# Designing a minibinder for serine O-acetyltransferase

The target is serine O-acetyltransferase from Actinomycetes.

Target sequence: MSTYPTPLEDLSIPDSDQEPSPGCPCVAPGGVRAAMAADIDRYVFMAETDTGSGPGSRMARLRAWSFYPGLYGVLAYRLAHAATTARLPEALGLVLRTAALALQHALQPRTGVEISARAHIGPGLFVNHAQGVVLGQISAGDYLTCSHNVTVGQGTGGKGSRRTCPTLGDRVWLGVNSVVTGPVELGDDAMVGANAVVTRDVAPRGVVVGVPARELSRDGSFANVLYRGMHEDAARAAAIAG

Starting binder sequence: SEEEKIIEAGIEVLEDYLESLDDDDDELFEEVKDGIAGYIEEIIPDGYSEPLARLAALAIKAIFALDDQ

Computed backbone of the complex, before any changes:
Amino acid sequence: MSTYPTPLEDLSIPDSDQEPSPGCPCVAPGGVRAAMAADIDRYVFMAETDTGSGPGSRMARLRAWSFYPGLYGVLAYRLAHAATTARLPEALGLVLRTAALALQHALQPRTGVEISARAHIGPGLFVNHAQGVVLGQISAGDYLTCSHNVTVGQGTGGKGSRRTCPTLGDRVWLGVNSVVTGPVELGDDAMVGANAVVTRDVAPRGVVVGVPARELSRDGSFANVLYRGMHEDAARAAAIAG
Amino acid sequence: SEEEKIIEAGIEVLEDYLESLDDDDDELFEEVKDGIAGYIEEIIPDGYSEPLARLAALAIKAIFALDDQ
């Protein structure tokens, strides 16, 4: 990038390649705090379900932090994203970005989660069985839910720019060993089946399977994307009715 | 060592930034800080885990302070 940022306005800035989802902490009113709280709550909710305990269980909360290493990968991503997108004095920005990216890098081998700091992902991100998960410079809505060995990123021959990376809606479910590549759009409530390879758009509530993935139904992800308060979520209710 | 000096410089920059801000010890910050620090101590070799955990805690606090603006 030259020293003339204004006269060269046709140059893309990496943090502006693709519009952030509305829930992304870089644009949402609640910021990174709200996103992290929602991420933690996704893991606590799953721990409550696994143990049969009710809301507010301290044991379930301890279990979330003890037995779900994906949580650390998610939180490290949130810190790196915040440090990368914040506007800061030069010295503070350098230190903060370096610390956050170093933390993300240090945790990656143990968590099995690699999420681009430039990805725009809404709150409530849940990575289940965090092993071999790679999320590139994507844009995704709220409650993105991934199983293990999932890759979402640029297509064959593309670069890491967002123009070659997928855009995902709210409450999308990505099954084990699935791959989503290229400049495709997955609508709200889309469900990608295990071992599916998605290279074309998926309609809202589309359930896709196979290689290449094809639509099996429009039943959506509702049985798989679970979170606290889902039964009171008007957007989810509307999608179910649609 | 040079690694220790770099970590200490980063700590100093973050401490200077945080000095004039609210001393906000909310429950979320403490939970995130303690969780990540504990995980660092579990996976990072002796000698670096404590200063790295402190740097991470200061970075978390700084990032949370940006949210509050």

All structures and binding outcomes here are computed predictions, and none has been measured.

## Round 1

Is it true that I40K+I60D would leave predicted binding unaffected? Binder Ile40 packs against target Leu103, and Ile60 against target Leu79.

No, predicted binding drops sharply, and the binder can no longer be placed reliably. Charges probably suit these oily surfaces poorly. The starting design stays.

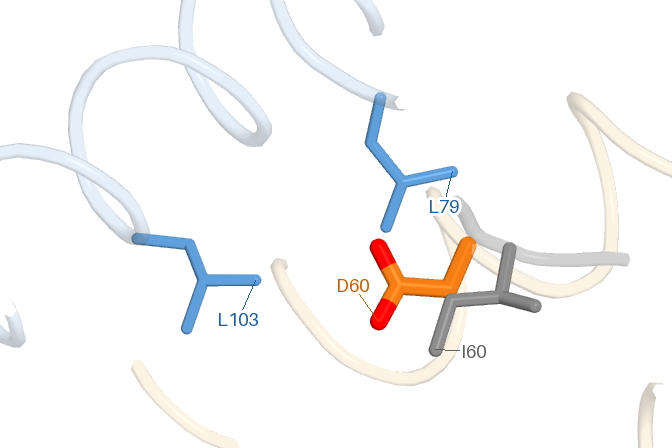
I60D near target Leu79 and Leu103, with the old side chain gray, the new one orange and target residues blue. Only one of the repeated predictions is pictured each time, with dashes for its possible hydrogen bonds; some don't hold up in repeat predictions, and the text doesn't count them.

## Round 2

Is modelled binding better after I63Y+D67N, or not? Binder Ile63 touches target Leu79 and Leu96, while Asp67 lies against target Gly31, Val32 and Arg33, hydrogen-bonding to the backbone of the last two.

It is modelled as worse, so both are dropped. Tyr63 adds target Ala82 and Ala83, but Asn67 trades Arg33 for Gly30. Losing a negative charge beside that arginine may outweigh the extra packing.

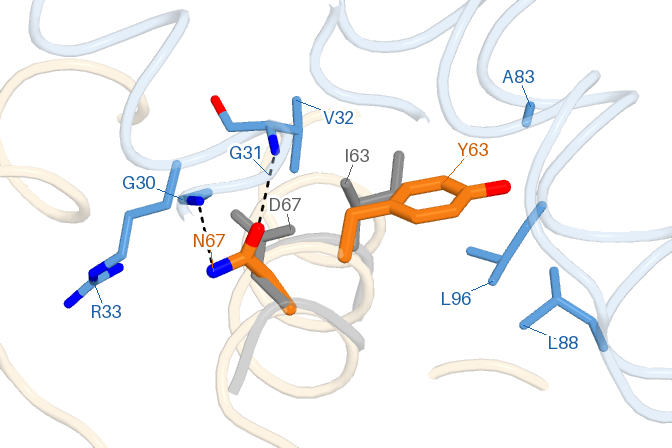
I63Y+D67N with target Gly30, Val32, Arg33, Ala83 and Leu96.

## Round 3

Is G10A+V13I harmful or helpful? Binder Gly10 grazes target Val95, and Val13 rests on target Leu92 and Val95.

Neither, by prediction, and the starting design remains. Ala10 still only brushes Val95, while Ile13 keeps Val95 but leaves Leu92. These small additions seem to offer little new packing.

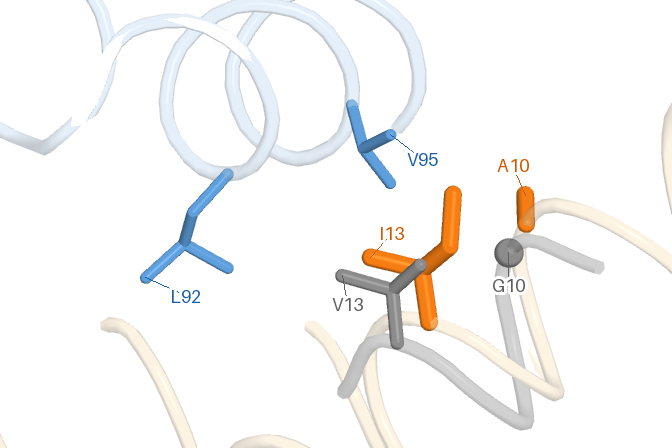
G10A+V13I beside target Leu92 and Val95.

## Round 4

Does V13S+G35V retain, exceed or fall short of the starting design's predicted binding? Binder Val13 contacts target Leu92 and Val95, while Gly35 hardly reaches target Trp65 and Tyr72.

It falls short in the model and is discarded. Val35 now meets both aromatics, but Ser13 touches only Val95, and binder Tyr39 loses target Thr111. A small polar serine may cover the hydrophobic patch poorly, though valine could share the blame.

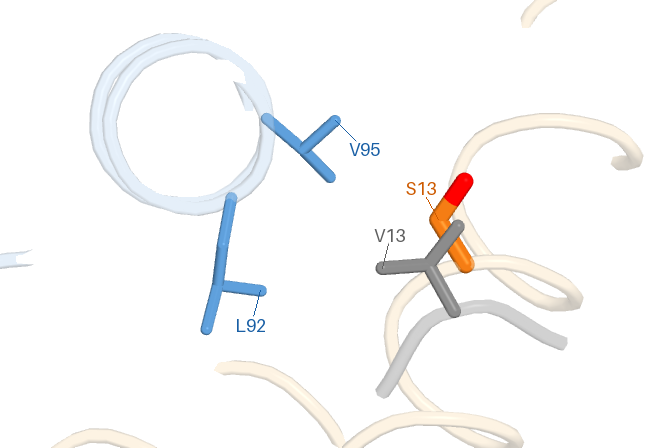
V13S beside target Leu92 and Val95.

## Round 5

Is G35F+I63L expected to increase affinity? Binder Gly35 skims target Trp65 and Tyr72, and Ile63 sits on target Leu79 and Leu96.

No, little change is expected, and neither is kept. Phe35 reaches target Leu62 and Trp65, and Leu63 adds target Ala82 and Ala83. Both hydrophobic replacements appear tolerated, but more contacts need not mean a better design.

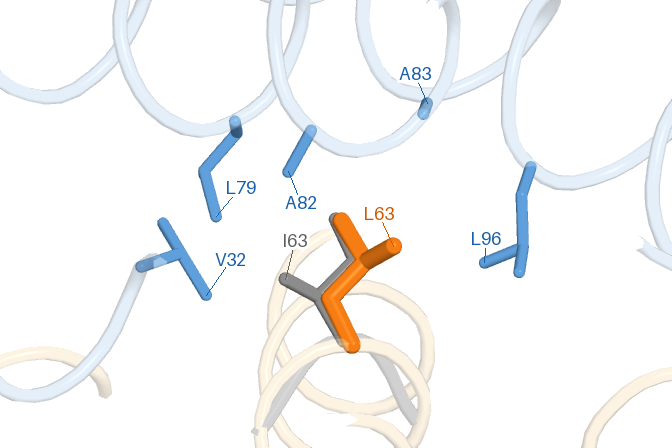
I63L among target Leu79, Ala82, Ala83 and Leu96.

## Round 6

In which direction does V13Y+I40V push predicted binding? Binder Val13 lies on target Leu92 and Val95, and Ile40 on target Leu103.

Upward, making this the best design so far. Tyr13 covers target Ala91, Leu92 and Val95 and hydrogen-bonds to the Leu92 backbone. Val40 only grazes target Leu103 and Leu107, while binder Leu14, Ile44 and Leu52 gain target Leu96, Ala106 and Ala102, respectively. The broader ring and smaller valine may seat the helices better together.

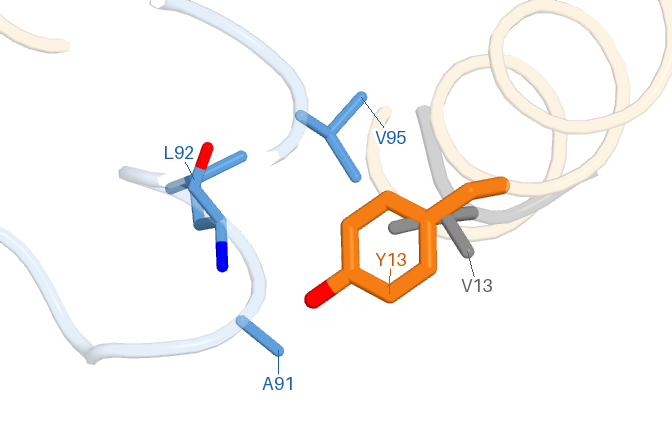
V13Y against target Ala91, Leu92 and Val95.

## Round 7

Is it true that Y13F+Y48F would leave predicted binding unaffected? Binder Tyr13 has the packing and hydrogen bond just described, while Tyr48 makes no lasting target contact.

Yes, it is essentially unaffected in the model, and both tyrosines stay. Phe13 covers the same three residues without the hydrogen bond, and Phe48 remains uninvolved. This suggests that the ring at 13 matters more than its hydroxyl.

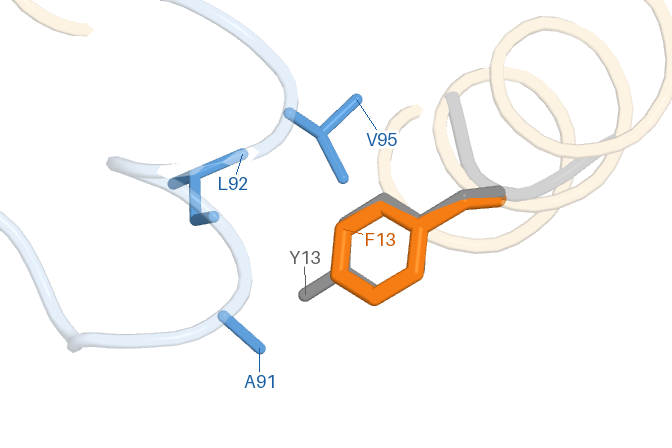
Y13F against target Ala91, Leu92 and Val95.

## Round 8

Is modelled binding better after L14R+I63L, or not? Binder Leu14 touches target Val95 and Leu96, and Ile63 now contacts target Val32, Leu79, Ala82, Ala83 and Leu96.

It is modelled as far worse, and both are rejected. The binder shifts, with Arg14 forming salt bridges to target Asp142 and Asp233 and Tyr13 losing Ala91 and Leu92. Leu63 loses only Val32 and was tolerated earlier, so a charge replacing hydrophobic Leu14 is the likelier cause.

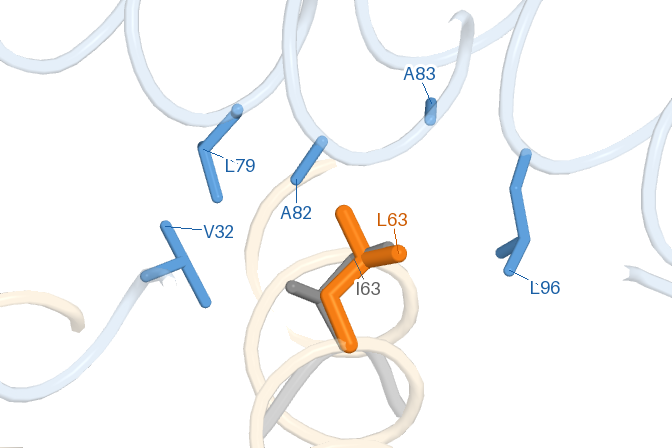
I63L among target Val32, Leu79, Ala82, Ala83 and Leu96.

## Round 9

Is E31D+I36Y+I43A harmful or helpful? Binder Glu31 forms a salt bridge with target Arg61 and both packs against and hydrogen-bonds to target Trp65. Ile36 touches target Leu103, and Ile43 target Leu107 and Arg110.

Very harmful, the prediction says, so none is kept. Asp31 holds only Arg61, and Ala43 only Arg110. Tyr36 reaches target Tyr72, Leu75, Leu103 and Leu107 and adds backbone hydrogen bonds. Its bulk may disturb the fit while the shorter side chains give up packing.

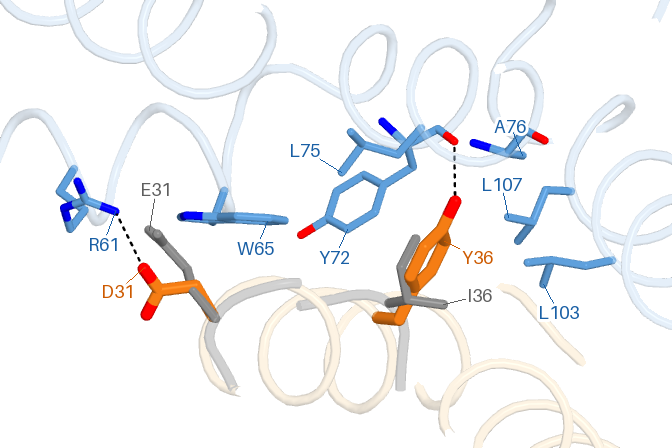
E31D+I36Y with target Arg61, Trp65, Tyr72, Leu75 and Leu103.

## Round 10

Does E31M+L55M+A62R retain, exceed or fall short of the predicted binding of the best design so far? Binder Glu31 engages target Arg61 and Trp65, Leu55 touches target Ala99, and Ala62 brushes target Leu96.

It falls far short in the model and is set aside. Met31 meets target Ile40 and Trp65 without a salt bridge, Met55 keeps Ala99, and Arg62 lies on Leu96. Binder Tyr13 and Tyr17 lose contacts around target Ala91 and Leu92, perhaps because arginine intrudes on that nonpolar region.

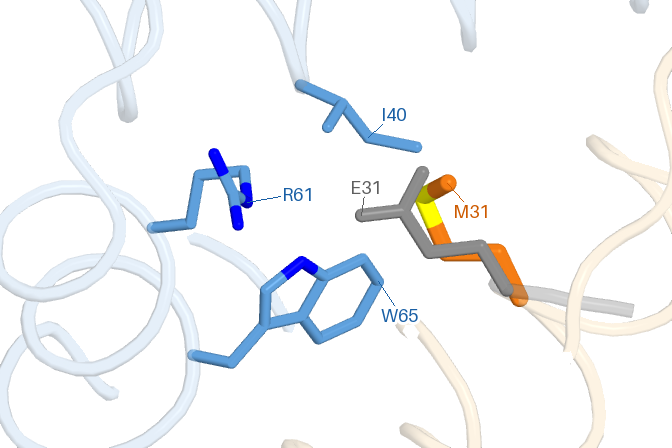
E31M near target Ile40, Arg61 and Trp65.

## Round 11

Is L28Y+E31D+F64S expected to increase affinity? Binder Leu28 contacts target Arg33 and Ala37, Glu31 target Arg61 and Trp65, and Phe64 target Arg33 and Met36.

No, a large decrease is expected, and all three are dropped. Tyr28 packs against target Ala37 and Ile40 and gains backbone hydrogen bonds, but Asp31 barely reaches Trp65 and Ser64 barely reaches Arg33. Losing the phenylalanine's broad surface plausibly contributes.

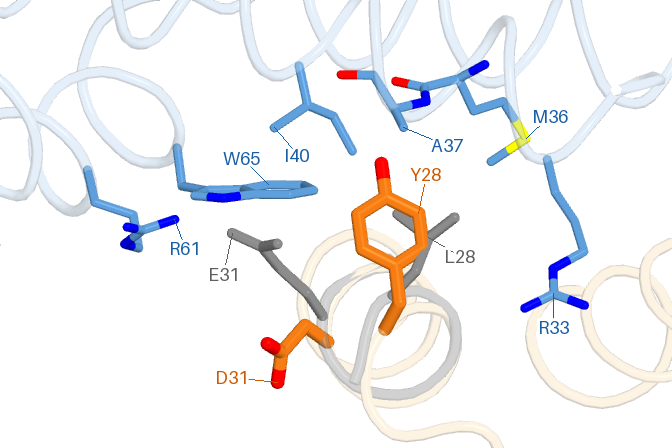
L28Y+E31D with target Met36, Ala37, Ile40, Arg61 and Trp65.

## Round 12

In which direction does E31R+I43V push predicted binding? Binder Glu31 pairs with target Arg61 and Trp65, while Ile43 rests on target Leu107 and Arg110.

It stays about level, and the best design so far stands. Arg31 only skims target Ile40 and Trp65, and Val43 keeps just Arg110. The Arg61 salt bridge therefore looks dispensable, so its loss is a weak explanation for the earlier setbacks.

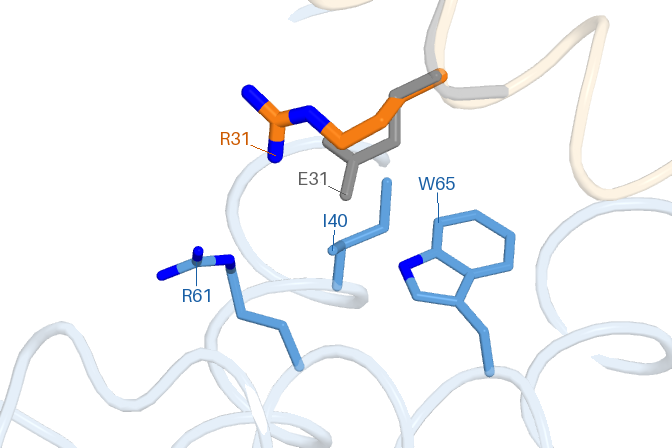
E31R near target Ile40, Arg61 and Trp65.

## Round 13

Is it true that V32A+G35V+I63L would leave predicted binding unaffected? Binder Val32 touches target Met36, Gly35 grazes target Trp65 and Tyr72, and Ile63 sits among target Val32, Leu79, Ala82, Ala83 and Leu96.

No, predicted binding drops steeply, and none carries forward. Ala32 merely brushes target Ile40, Leu63 loses Val32 and Ala83, and Val35 contacts target Trp65, Leu71, Tyr72 and Leu75. Since phenylalanine was tolerated at 35, valine's branching near the backbone may be the trouble, alongside the lost packing at binder position 32.

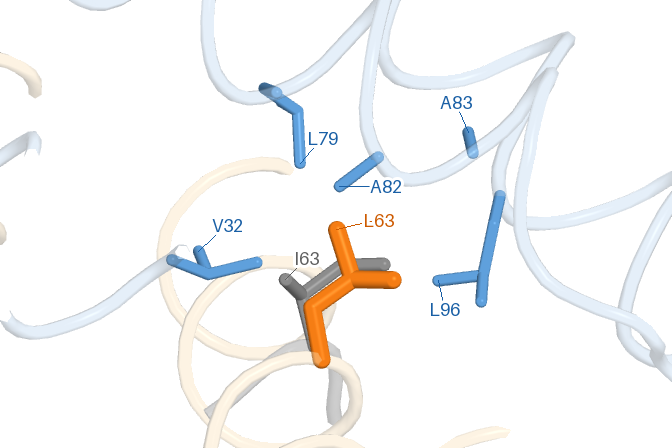
I63L among target Val32, Leu79, Ala82, Ala83 and Leu96.

## Round 14

Is modelled binding better after E31D+F64Q+L66K, or not? Binder Glu31 contacts target Arg61 and Trp65, Phe64 target Arg33 and Met36, and Leu66 target Leu88.

It is modelled as much worse and is discarded. Asp31 keeps only the salt bridge, Lys66 still touches Leu88, and Gln64 leaves Met36 while hydrogen-bonding to the backbone of target Val32 and Arg33. Polar contacts may be poor substitutes for hydrophobic packing here.

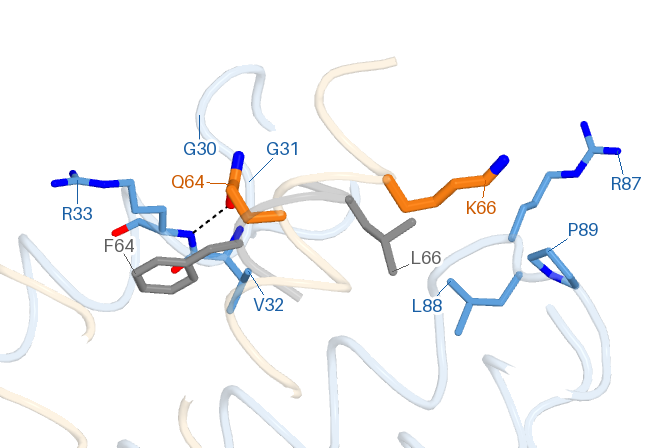
F64Q+L66K with target Val32, Arg33 and Leu88.

## Round 15

Is I44L+A65K+D67E harmful or helpful? Binder Ile44 touches target Ala106, Ala65 has no stable target contact, and Asp67 hydrogen-bonds along the target backbone from Gly30 to Arg33.

Helpful, by prediction, and this becomes the best design so far. Leu44 only grazes Ala106, and Lys65 stays clear of the target. Glu67 keeps the bonds to target Val32 and Arg33, and binder Phe64 gains target Val32. The longer acid may fit better, but the contacts do not clearly explain the gain.

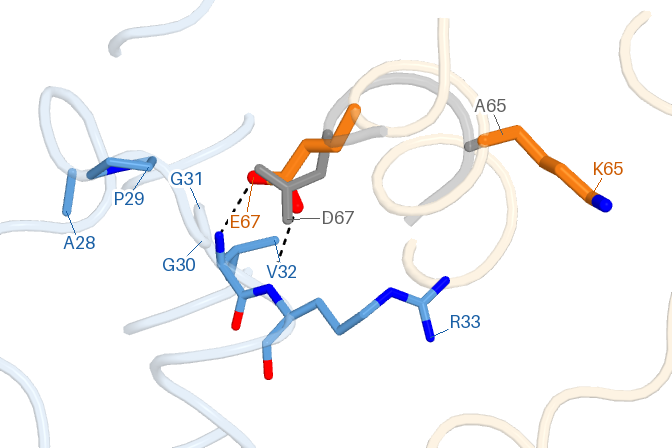
A65K+D67E near target Gly30, Gly31, Val32 and Arg33.

## Round 16

Does Y13I+F64W retain, exceed or fall short of the predicted binding of the best design so far? Binder Tyr13 covers target Ala91, Leu92 and Val95, and Phe64 covers target Val32, Arg33 and Met36.

It falls far short in the model and is rejected. Ile13 loses Ala91 and the hydrogen bond. Trp64 keeps Arg33 and Met36, but binder Asp26 and Leu28 both lose Arg33. Tryptophan may crowd that arginine while isoleucine covers less than a ring.

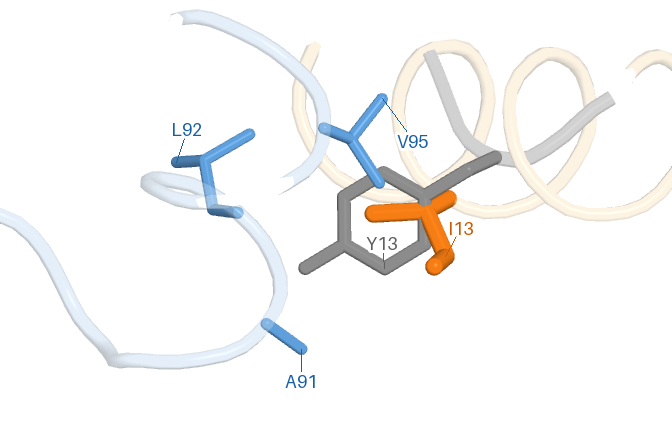
Y13I beside target Ala91, Leu92 and Val95.

## Round 17

Is Y17F+I43P+E67D expected to increase affinity? Binder Tyr17 touches target Leu92, Ile43 target Leu107 and Arg110, and Glu67 target Gly31, Val32 and Arg33.

No, a decrease is expected, so none is kept. Phe17 holds Leu92 and Asp67 keeps the backbone bonds, but Pro43 has no lasting target contact. Proline may distort the second helix, though returning to aspartate could also cost something.

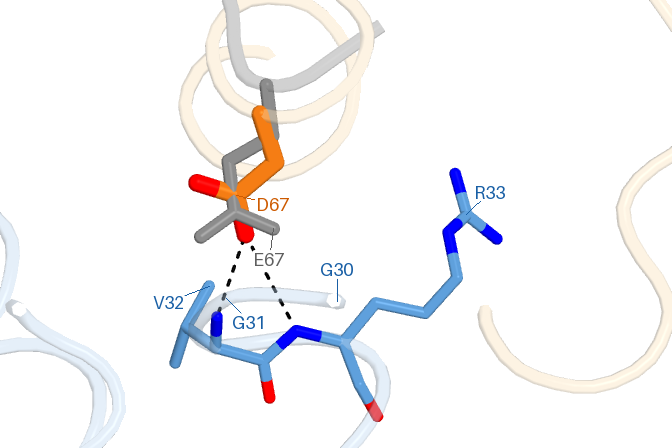
E67D beside target Gly31, Val32 and Arg33.

## What the target wants

The best design overall comes from round 15 and carries V13Y+I40V+I44L+A65K+D67E. It is predicted to bind far better than the start, with a confidently modelled interface.

Final binder sequence: SEEEKIIEAGIEYLEDYLESLDDDDDELFEEVKDGIAGYVEEILPDGYSEPLARLAALAIKAIFKLEDQ

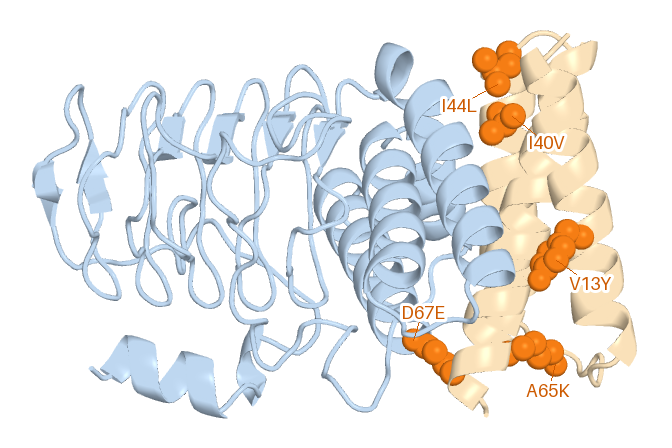
The final complex, with the target pale blue, the binder pale orange and side chains that differ from the start as orange spheres.

The predictions favor a largely hydrophobic face with acidic edges, though mutations always came in groups, so individual preferences are inferred. On the binder's first helix, they favor an aromatic ring at 13 and leucine at 14, covering target Ala91, Leu92, Val95 and Leu96. On the second, aliphatic residues at 36, 40 and 43 face target Leu103 and Leu107, beside binder Tyr39. On the third, nonpolar residues at 55, 60 and 63 meet target Ala99, Leu79 and Leu96, and phenylalanine at 64 suits target Val32, Arg33 and Met36.

Around target Arg33, the models favor binder Asp26 and Asp68 for salt bridges and an acid at 67, perhaps best glutamate, for backbone hydrogen bonds. The salt bridge from binder position 31 appears optional, although every variant with aspartate there fares badly.

The predictions discourage charges at binder positions 14, 40, 60 and 62, serine at 13, valine at 35, alanine or proline at 43, and serine, glutamine or tryptophan at 64. New polar contacts seem a poor trade when they cost hydrophobic fit.